# Mutations at the interface of an antibody Fv with ChaB

## The starting design

The starting design is an antibody Fv modelled against a mostly helical surface of the cation transport regulator ChaB.

Target sequence: MPYKSRSALPEAVKSHLPKHAQDIYLAAFNHAWEEYKNPEDRRGDESREEVAHKVAWAAVKQKYQKSGDDWVEK

Starting Fv: VH: QVQLVQSGAEVKKPGSSVKVSCKASGGTDEIYTDSWVRQAPGQGLEWMGRILPIIDMANYAQKFQGRVTITADKSTSTAYMELSSLRSEDTAVYYCARAQIPLTSGRYTRALYVWGQGTAVTVSS VL: DIQMTQSPSSLSASVGDRVTITCRASQSIDDDLSWYQQKPGKAPKLLIYAADNLHSGVPSRFSGSGSGTDFTLTITSLQPEDFATYYCQQDYSSPFTFGQGTKVEIK

A model of the two together, with the target as the first chain:
Amino acid sequence: MPYKSRSALPEAVKSHLPKHAQDIYLAAFNHAWEEYKNPEDRRGDESREEVAHKVAWAAVKQKYQKSGDDWVEK
Amino acid sequence: QVQLVQSGAEVKKPGSSVKVSCKASGGTDEIYTDSWVRQAPGQGLEWMGRILPIIDMANYAQKFQGRVTITADKSTSTAYMELSSLRSEDTAVYYCARAQIPLTSGRYTRALYVWGQGTAVTVSS
Amino acid sequence: DIQMTQSPSSLSASVGDRVTITCRASQSIDDDLSWYQQKPGKAPKLLIYAADNLHSGVPSRFSGSGSGTDFTLTITSLQPEDFATYYCQQDYSSPFTFGQGTKVEIK
Repeated sequence: MPYKSRSALPEAVKSHLPKHAQDIYLAAFNHAWEEYKNPEDRRGDESREEVAHKVAWAAVKQKYQKSGDDWVEK
Repeated sequence: QVQLVQSGAEVKKPGSSVKVSCKASGGTDEIYTDSWVRQAPGQGLEWMGRILPIIDMANYAQKFQGRVTITADKSTSTAYMELSSLRSEDTAVYYCARAQIPLTSGRYTRALYVWGQGTAVTVSS
Repeated sequence: DIQMTQSPSSLSASVGDRVTITCRASQSIDDDLSWYQQKPGKAPKLLIYAADNLHSGVPSRFSGSGSGTDFTLTITSLQPEDFATYYCQQDYSSPFTFGQGTKVEIK
């Protein structure tokens, strides 16, 4: 399900990512949700939600890295 | 602007495999997919599959499932398509082509906005 | 698989003519349709995306229309460089199939 705003993001995302990283997550999730809406576009039995979350985290990890319990710019 | 440059022409025997490379330059920070499309002599365009390199996820047209493998190496900005168990009807020009996934408020589309120059593969005995 | 049927398969036209090419999908594809131009020995080139959006750098004499199952590419004043083969492609659901092509030839 697409997210309307940062406040709608999963608690794990909101509690651990800074605002800008949450913006990246939100954008990447919502686009991947639409891009991979059809099962034929996905590998194996991965759900639409699993793919969208994978893309969102990968997009965040391009610019942020984990430092303790927090995420910081690389 | 992104450019896609493909590896050179190949001549193969039936039953063998071919691996075509597609190296990207010019653009690097967006999320994208790379598709492979082939064209037999005098024929139309046929979509084979694509890869989303950021999560290393590929999907294929059912016709090619089991014979085609599409991979990507992000460190060299290069995608690969390998087709096995070649037959004469696999003689074609093979193209790579890119679509981007916008991270801003752009118009969403899967259109292939940039294409490689093509790689001729001839399968003959 | 979604079949894409182009019409006509070929046509002859003169410079300055208005040319119309149609593309029909075997099921609704919303506006998830693109148009490509291909000249002999060259890779295809994107013209129109999402049914009616002109790609950057494409001359304004090209336009697209349609949604659902019926789509049209129009060239309002054909130029010498427009003699080529044109393909539609649906990008609604994989495999992202192409139409069979329409060859536009000089009369």

Every binding outcome is computed from predicted structures, and nothing here is measured. Binder residues are marked VH or VL, and numbering runs sequentially along each chain.

In CDR-H2, VH Leu52, Ile54, Ile55 and Met57 form a hydrophobic cluster over target residues including Tyr36, Val55 and Ala58. VH Arg50 and Arg110 both form salt bridges with target Glu35. CDR-H3 also reaches target Ala28 and His31, while CDR-L3 hydrogen-bonds to target Asn38 and Asp41.

Each trial mutates the parent sequence, meaning the best design up to that point.

## CDR-H2 and CDR-L3

In this model, changing VH methionine 57 to leucine appears to leave the Fv better at binding ChaB. Leucine keeps the packing against target Tyr36, Arg42 and Arg43 but no longer reaches Val51. Target Asp41 gains a salt bridge with VH Arg50 and a hydrogen bond with VH Asn59, so the shorter side chain may let its neighbours settle closer. The mutation is carried forward.

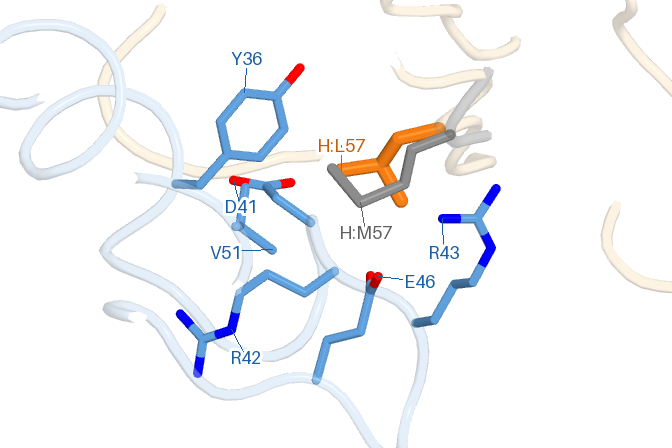
VH methionine 57 to leucine, with the old side chain in gray, the new one in orange, and target residues including Tyr36, Arg43 and Val51 in blue. Each close-up shows one of several predicted models, with close polar atoms joined by dashes; the discussion ignores those that don't recur across predictions.

Mutating VH leucine 52 to glycine is predicted to strongly disfavor binding. The leucine rests against target Tyr36, and the variant cannot be placed reliably on ChaB. Glycine probably leaves a cavity beside the aromatic ring and loosens the loop, and the parent sequence keeps leucine.

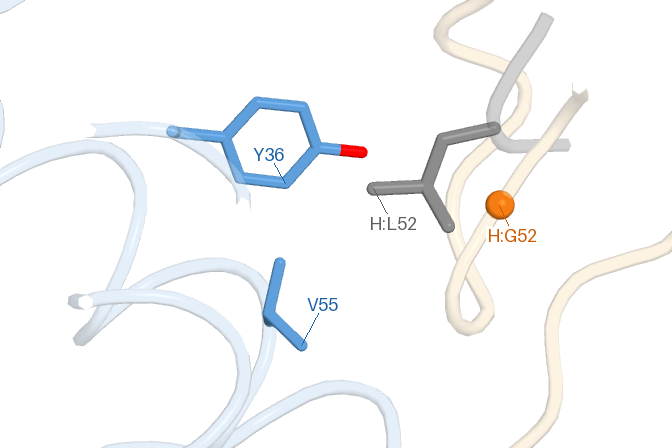
VH leucine 52 to glycine, beside target Tyr36 and Val55.

The model says that VH isoleucine 55 to threonine, together with VH leucine 57 to isoleucine, greatly weakens the interface. In the parent sequence, VH Ile55 lies against target Lys54 and Val55, and VH Leu57 against target Tyr36, Arg42 and Arg43. No dependable binding arrangement emerges, and the pair is dropped. Added polarity at the first site or altered branching at the second could be responsible.

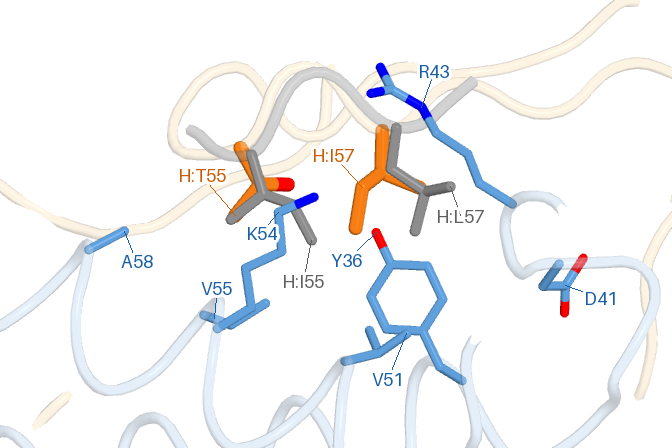
VH isoleucine 55 to threonine and leucine 57 to isoleucine, near target Tyr36, Arg43, Lys54 and Val55.

The computed binding outcome for VL serine 94 to tyrosine, relative to the parent sequence, is a large loss. Serine hydrogen-bonds to target Asp41, whereas the variant's position on ChaB is uncertain. An aromatic ring may be too bulky for this spot, and serine stays.

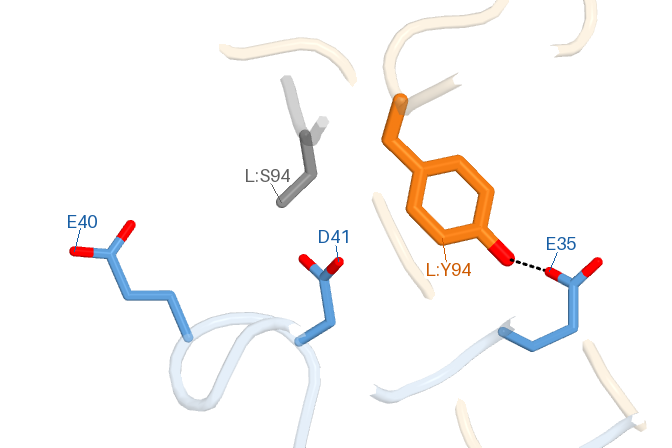
VL serine 94 to tyrosine, with target Glu35, Glu40 and Asp41.

By the model's reckoning, the variant combining VH isoleucine 55 to glycine with VH leucine 57 to phenylalanine is a far weaker binder than the parent sequence. Its contacts cannot be assigned with confidence. Glycine removes the side chain that covers target Lys54 and Val55, and phenylalanine may crowd target Tyr36, but the trial does not separate these effects. Neither mutation is kept.

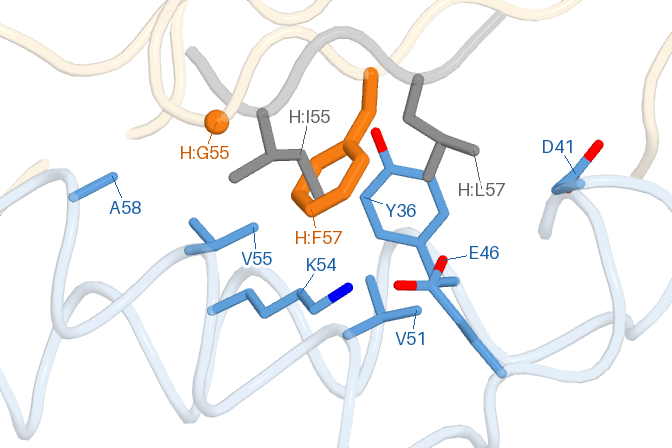
VH isoleucine 55 to glycine and leucine 57 to phenylalanine, near target Tyr36, Val51, Lys54 and Val55.

## The VH loops around target Glu35 and Tyr36

Introduced together, VH threonine 28 to serine and VH arginine 110 to glutamate are a major setback for predicted binding. VH Thr28 has no consistent target contact, while VH Arg110 engages target Glu35 through packing, a salt bridge and a hydrogen bond to its backbone. The variant yields no trustworthy complex and is discarded. Repulsion between the two glutamates is the likelier cause, although neither mutation is tested alone.

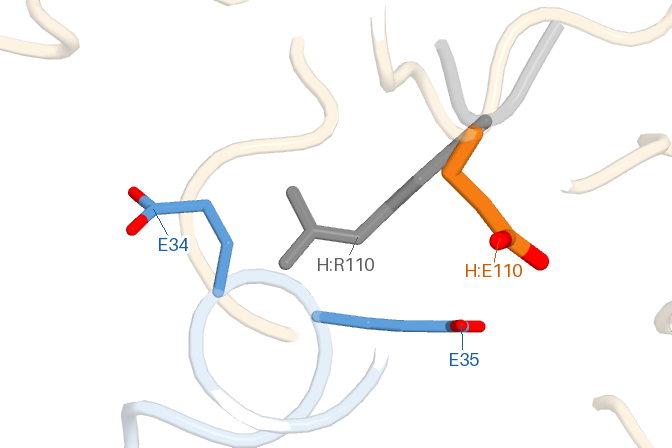
VH arginine 110 to glutamate, beside target Glu34 and Glu35.

In this model, VH isoleucine 31 to arginine with VH leucine 52 to tyrosine appears to leave the Fv much worse at binding. The original side chains touch target Ala59 and Tyr36, respectively, and the variant has no well-defined placement. Either larger, more polar replacement could disrupt this nonpolar packing. The parent sequence stands.

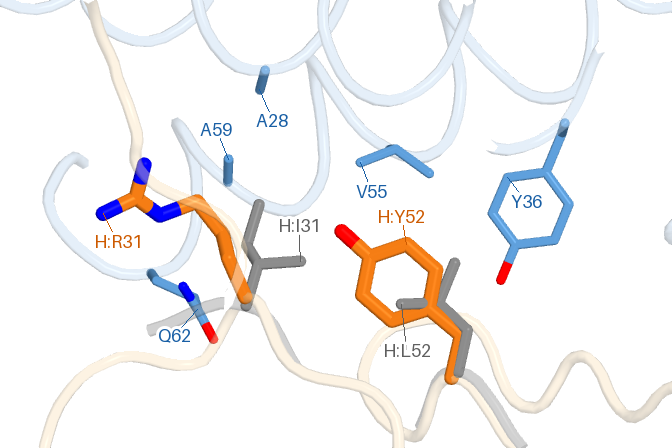
VH isoleucine 31 to arginine and leucine 52 to tyrosine, overlaid on the parent's pose near target Ala28, Tyr36, Val55 and Ala59.

Combining VH threonine 33 to glutamine with VH isoleucine 54 to leucine is predicted to favor binding. Threonine only grazes target Tyr36, whereas the longer glutamine hydrogen-bonds to it and lies against target Glu35. Leucine retains the contacts with target Ala58, Ala59 and Gln62 and adds Val55. Either mutation may supply the gain, which comes despite a lost hydrogen bond between VL Ser94 and target Asp41. Both are carried forward.

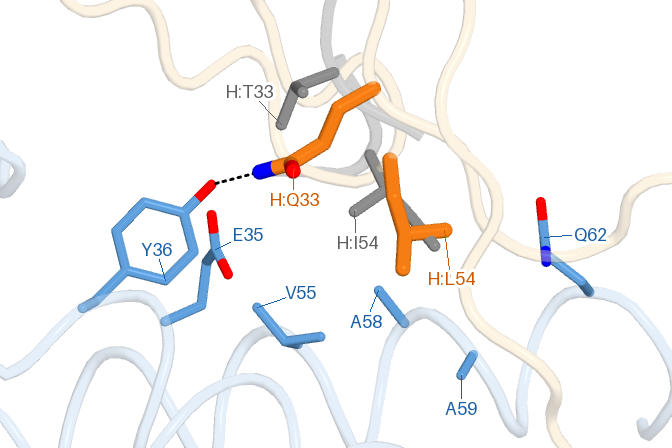
VH threonine 33 to glutamine and isoleucine 54 to leucine, with target Glu35, Tyr36, Val55, Ala58, Ala59 and Gln62.

## CDR-H2 beside target Arg43

The model says that VH aspartate 56 to serine leaves the interface about as strong as before. Both residues hydrogen-bond to target Arg43 through their own backbone, which plausibly explains why the side chain matters little. Aspartate is retained.

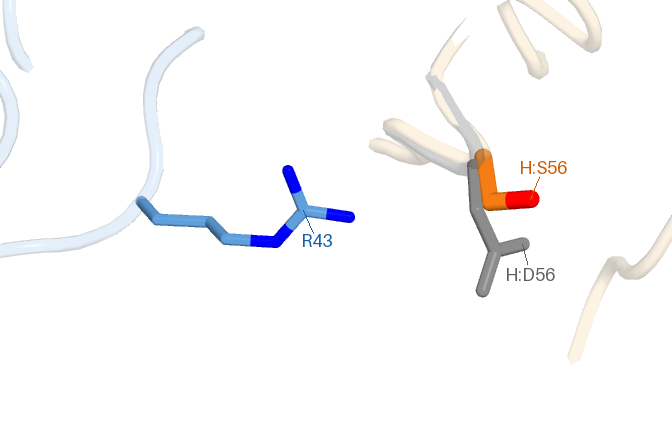
VH aspartate 56 to serine, next to target Arg43.

Against the parent sequence, the predicted outcome of returning VH leucine 57 to methionine is a loss. Methionine again reaches target Val51, and contacts appear elsewhere, including a salt bridge from VH Arg110 to target Asp41, while VH Tyr108 loses its packing against target His31. These shifts do not readily explain the result, but it agrees with the first trial. Leucine stays.

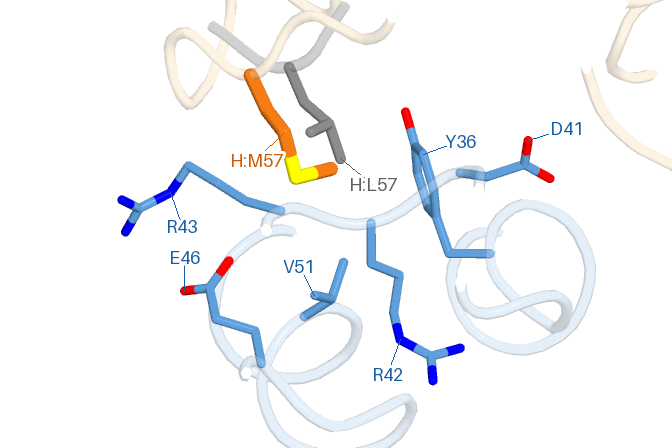
VH leucine 57 to methionine, among target Tyr36, Asp41, Arg42, Arg43 and Val51.

## CDR-H3 and CDR-L3

By the model's reckoning, VH proline 102 to tyrosine gives a much weaker binder than the parent sequence. Proline makes only glancing contact with target Ala27 and His31, yet the variant cannot be positioned with any certainty. The large ring may not fit here, and the mutation is dropped.

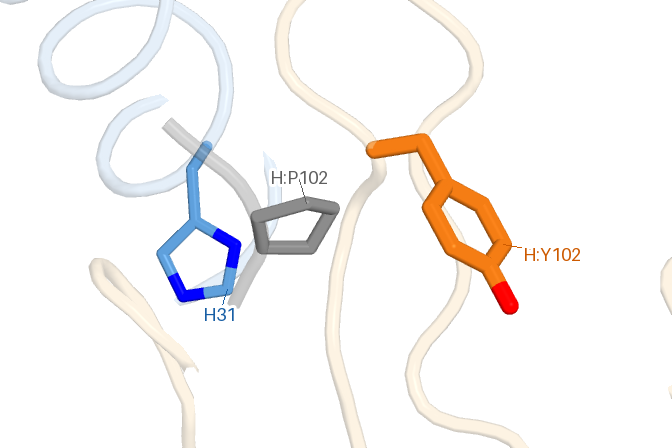
VH proline 102 to tyrosine, near target His31.

Introduced into this Fv, VL aspartate 91 to arginine is an improvement for predicted binding. Aspartate makes no lasting target contact, whereas arginine forms a salt bridge with target Glu35, probably improving the charge match around that acid. Elsewhere, VH Ile31, VH Tyr108 and VL Tyr92 gain contacts with target Ala28, Asn30 and Lys37, respectively. VH Tyr108 gives up its hydrogen bond to target Glu35, and VH Leu57 its contact with target Arg42. The arginine joins the parent sequence.

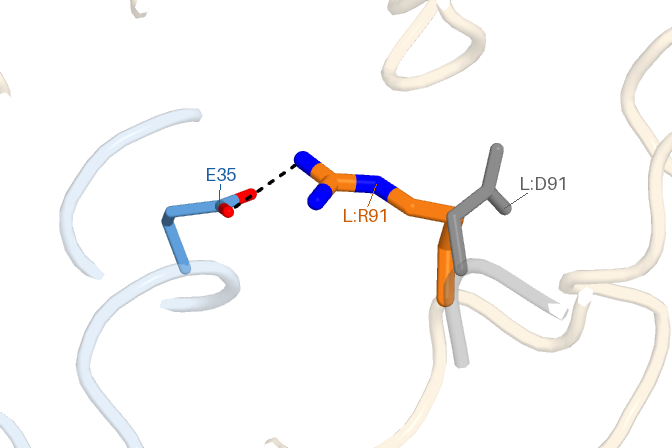
VL aspartate 91 to arginine, with target Glu35.

## The CDR-H2 cluster and the interface rim

Changing VH leucine 57 to threonine is predicted to disfavor binding sharply. Leucine sits against target Tyr36 and Arg43, which threonine only brushes. The hydrogen bonds from VH Gln33 to target Tyr36 and from the VH Ile55 backbone to target Arg43 also disappear. New polar contacts, including a salt bridge between VL Asp32 and target Lys37, apparently cannot make up for an underfilled site. Leucine is kept.

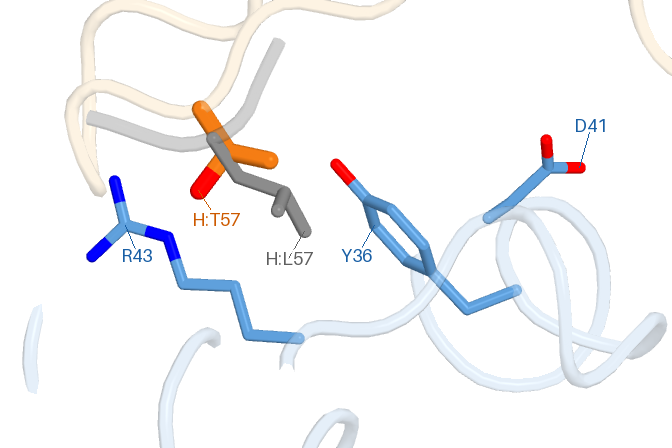
VH leucine 57 to threonine, beside target Tyr36, Asp41 and Arg43.

The model says that VH proline 102 to methionine leaves the strength of the interface essentially unchanged. Proline's marginal contact with target Ala27 is lost, and methionine finds no regular partner. Proline remains, although it seems dispensable, which suggests that the earlier tyrosine result reflects the rigid bulk of the aromatic ring.

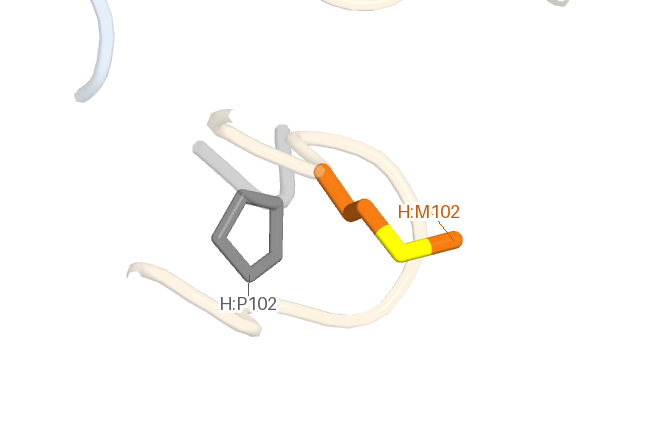
VH proline 102 to methionine, with no target residue near enough to be drawn.

The computed outcome for VH leucine 54 to glutamine with VL aspartate 32 to glycine, compared with the parent sequence, is a wash. Leucine's packing across target Val55, Ala58, Ala59 and Gln62 shrinks to light contact with Ala58 and Gln62, and glycine loses a faint contact with target Lys37. New packing, such as VH Ile31 against target Ala58, may compensate. Neither mutation is adopted.

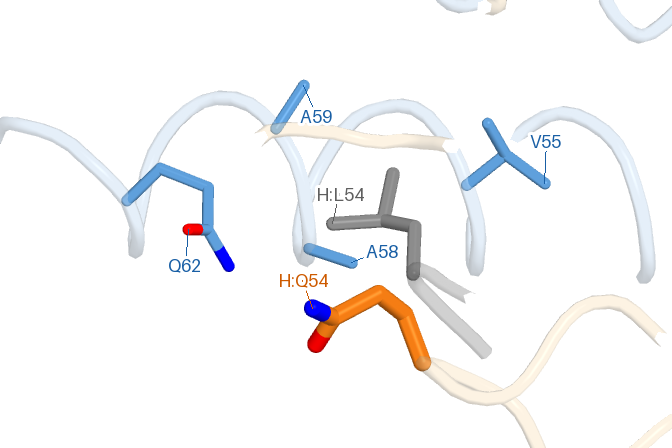
VH leucine 54 to glutamine, facing target Val55, Ala58, Ala59 and Gln62.

## The whole interface

The best design overall is: VH: QVQLVQSGAEVKKPGSSVKVSCKASGGTDEIYQDSWVRQAPGQGLEWMGRILPLIDLANYAQKFQGRVTITADKSTSTAYMELSSLRSEDTAVYYCARAQIPLTSGRYTRALYVWGQGTAVTVSS VL: DIQMTQSPSSLSASVGDRVTITCRASQSIDDDLSWYQQKPGKAPKLLIYAADNLHSGVPSRFSGSGSGTDFTLTITSLQPEDFATYYCQQRYSSPFTFGQGTKVEIK

It carries VH threonine 33 to glutamine, VH isoleucine 54 to leucine, VH methionine 57 to leucine and VL aspartate 91 to arginine. Its interface is modelled with confidence, and its predicted binding is far better than that of the starting design.

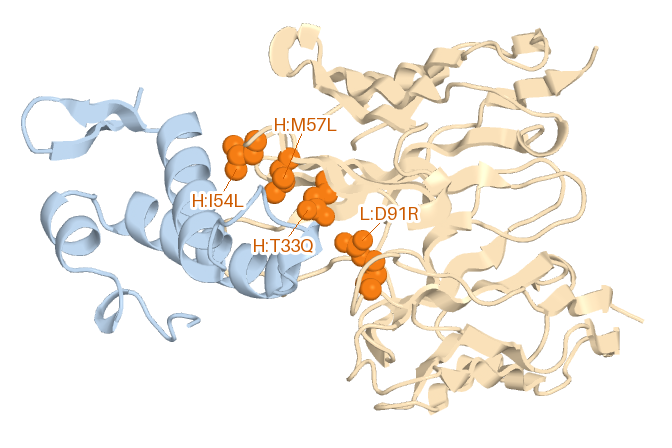
The final complex, with ChaB in pale blue, the Fv in pale orange and the side chains that differ from the start as orange spheres.

The predictions favor positive charge around target Glu35, supplied by VH Arg50, VH Arg110 and VL Arg91. They also favor medium-sized aliphatic side chains against target Tyr36, with leucine at both VH 52 and VH 57. VH Ile55 against target Lys54 and Val55, and VH Gln33 as a hydrogen-bond partner for target Tyr36, look useful, though the evidence comes from paired mutations. VH 56 accepts serine, VH 102 accepts methionine, and VH 54 accepts glutamine in the one pairing tried.

The predictions argue against acidic residues facing target Glu35, glycine or threonine in the cluster formed by VH 52, 55 and 57, and bulky aromatic rings at VL 94 or VH 102.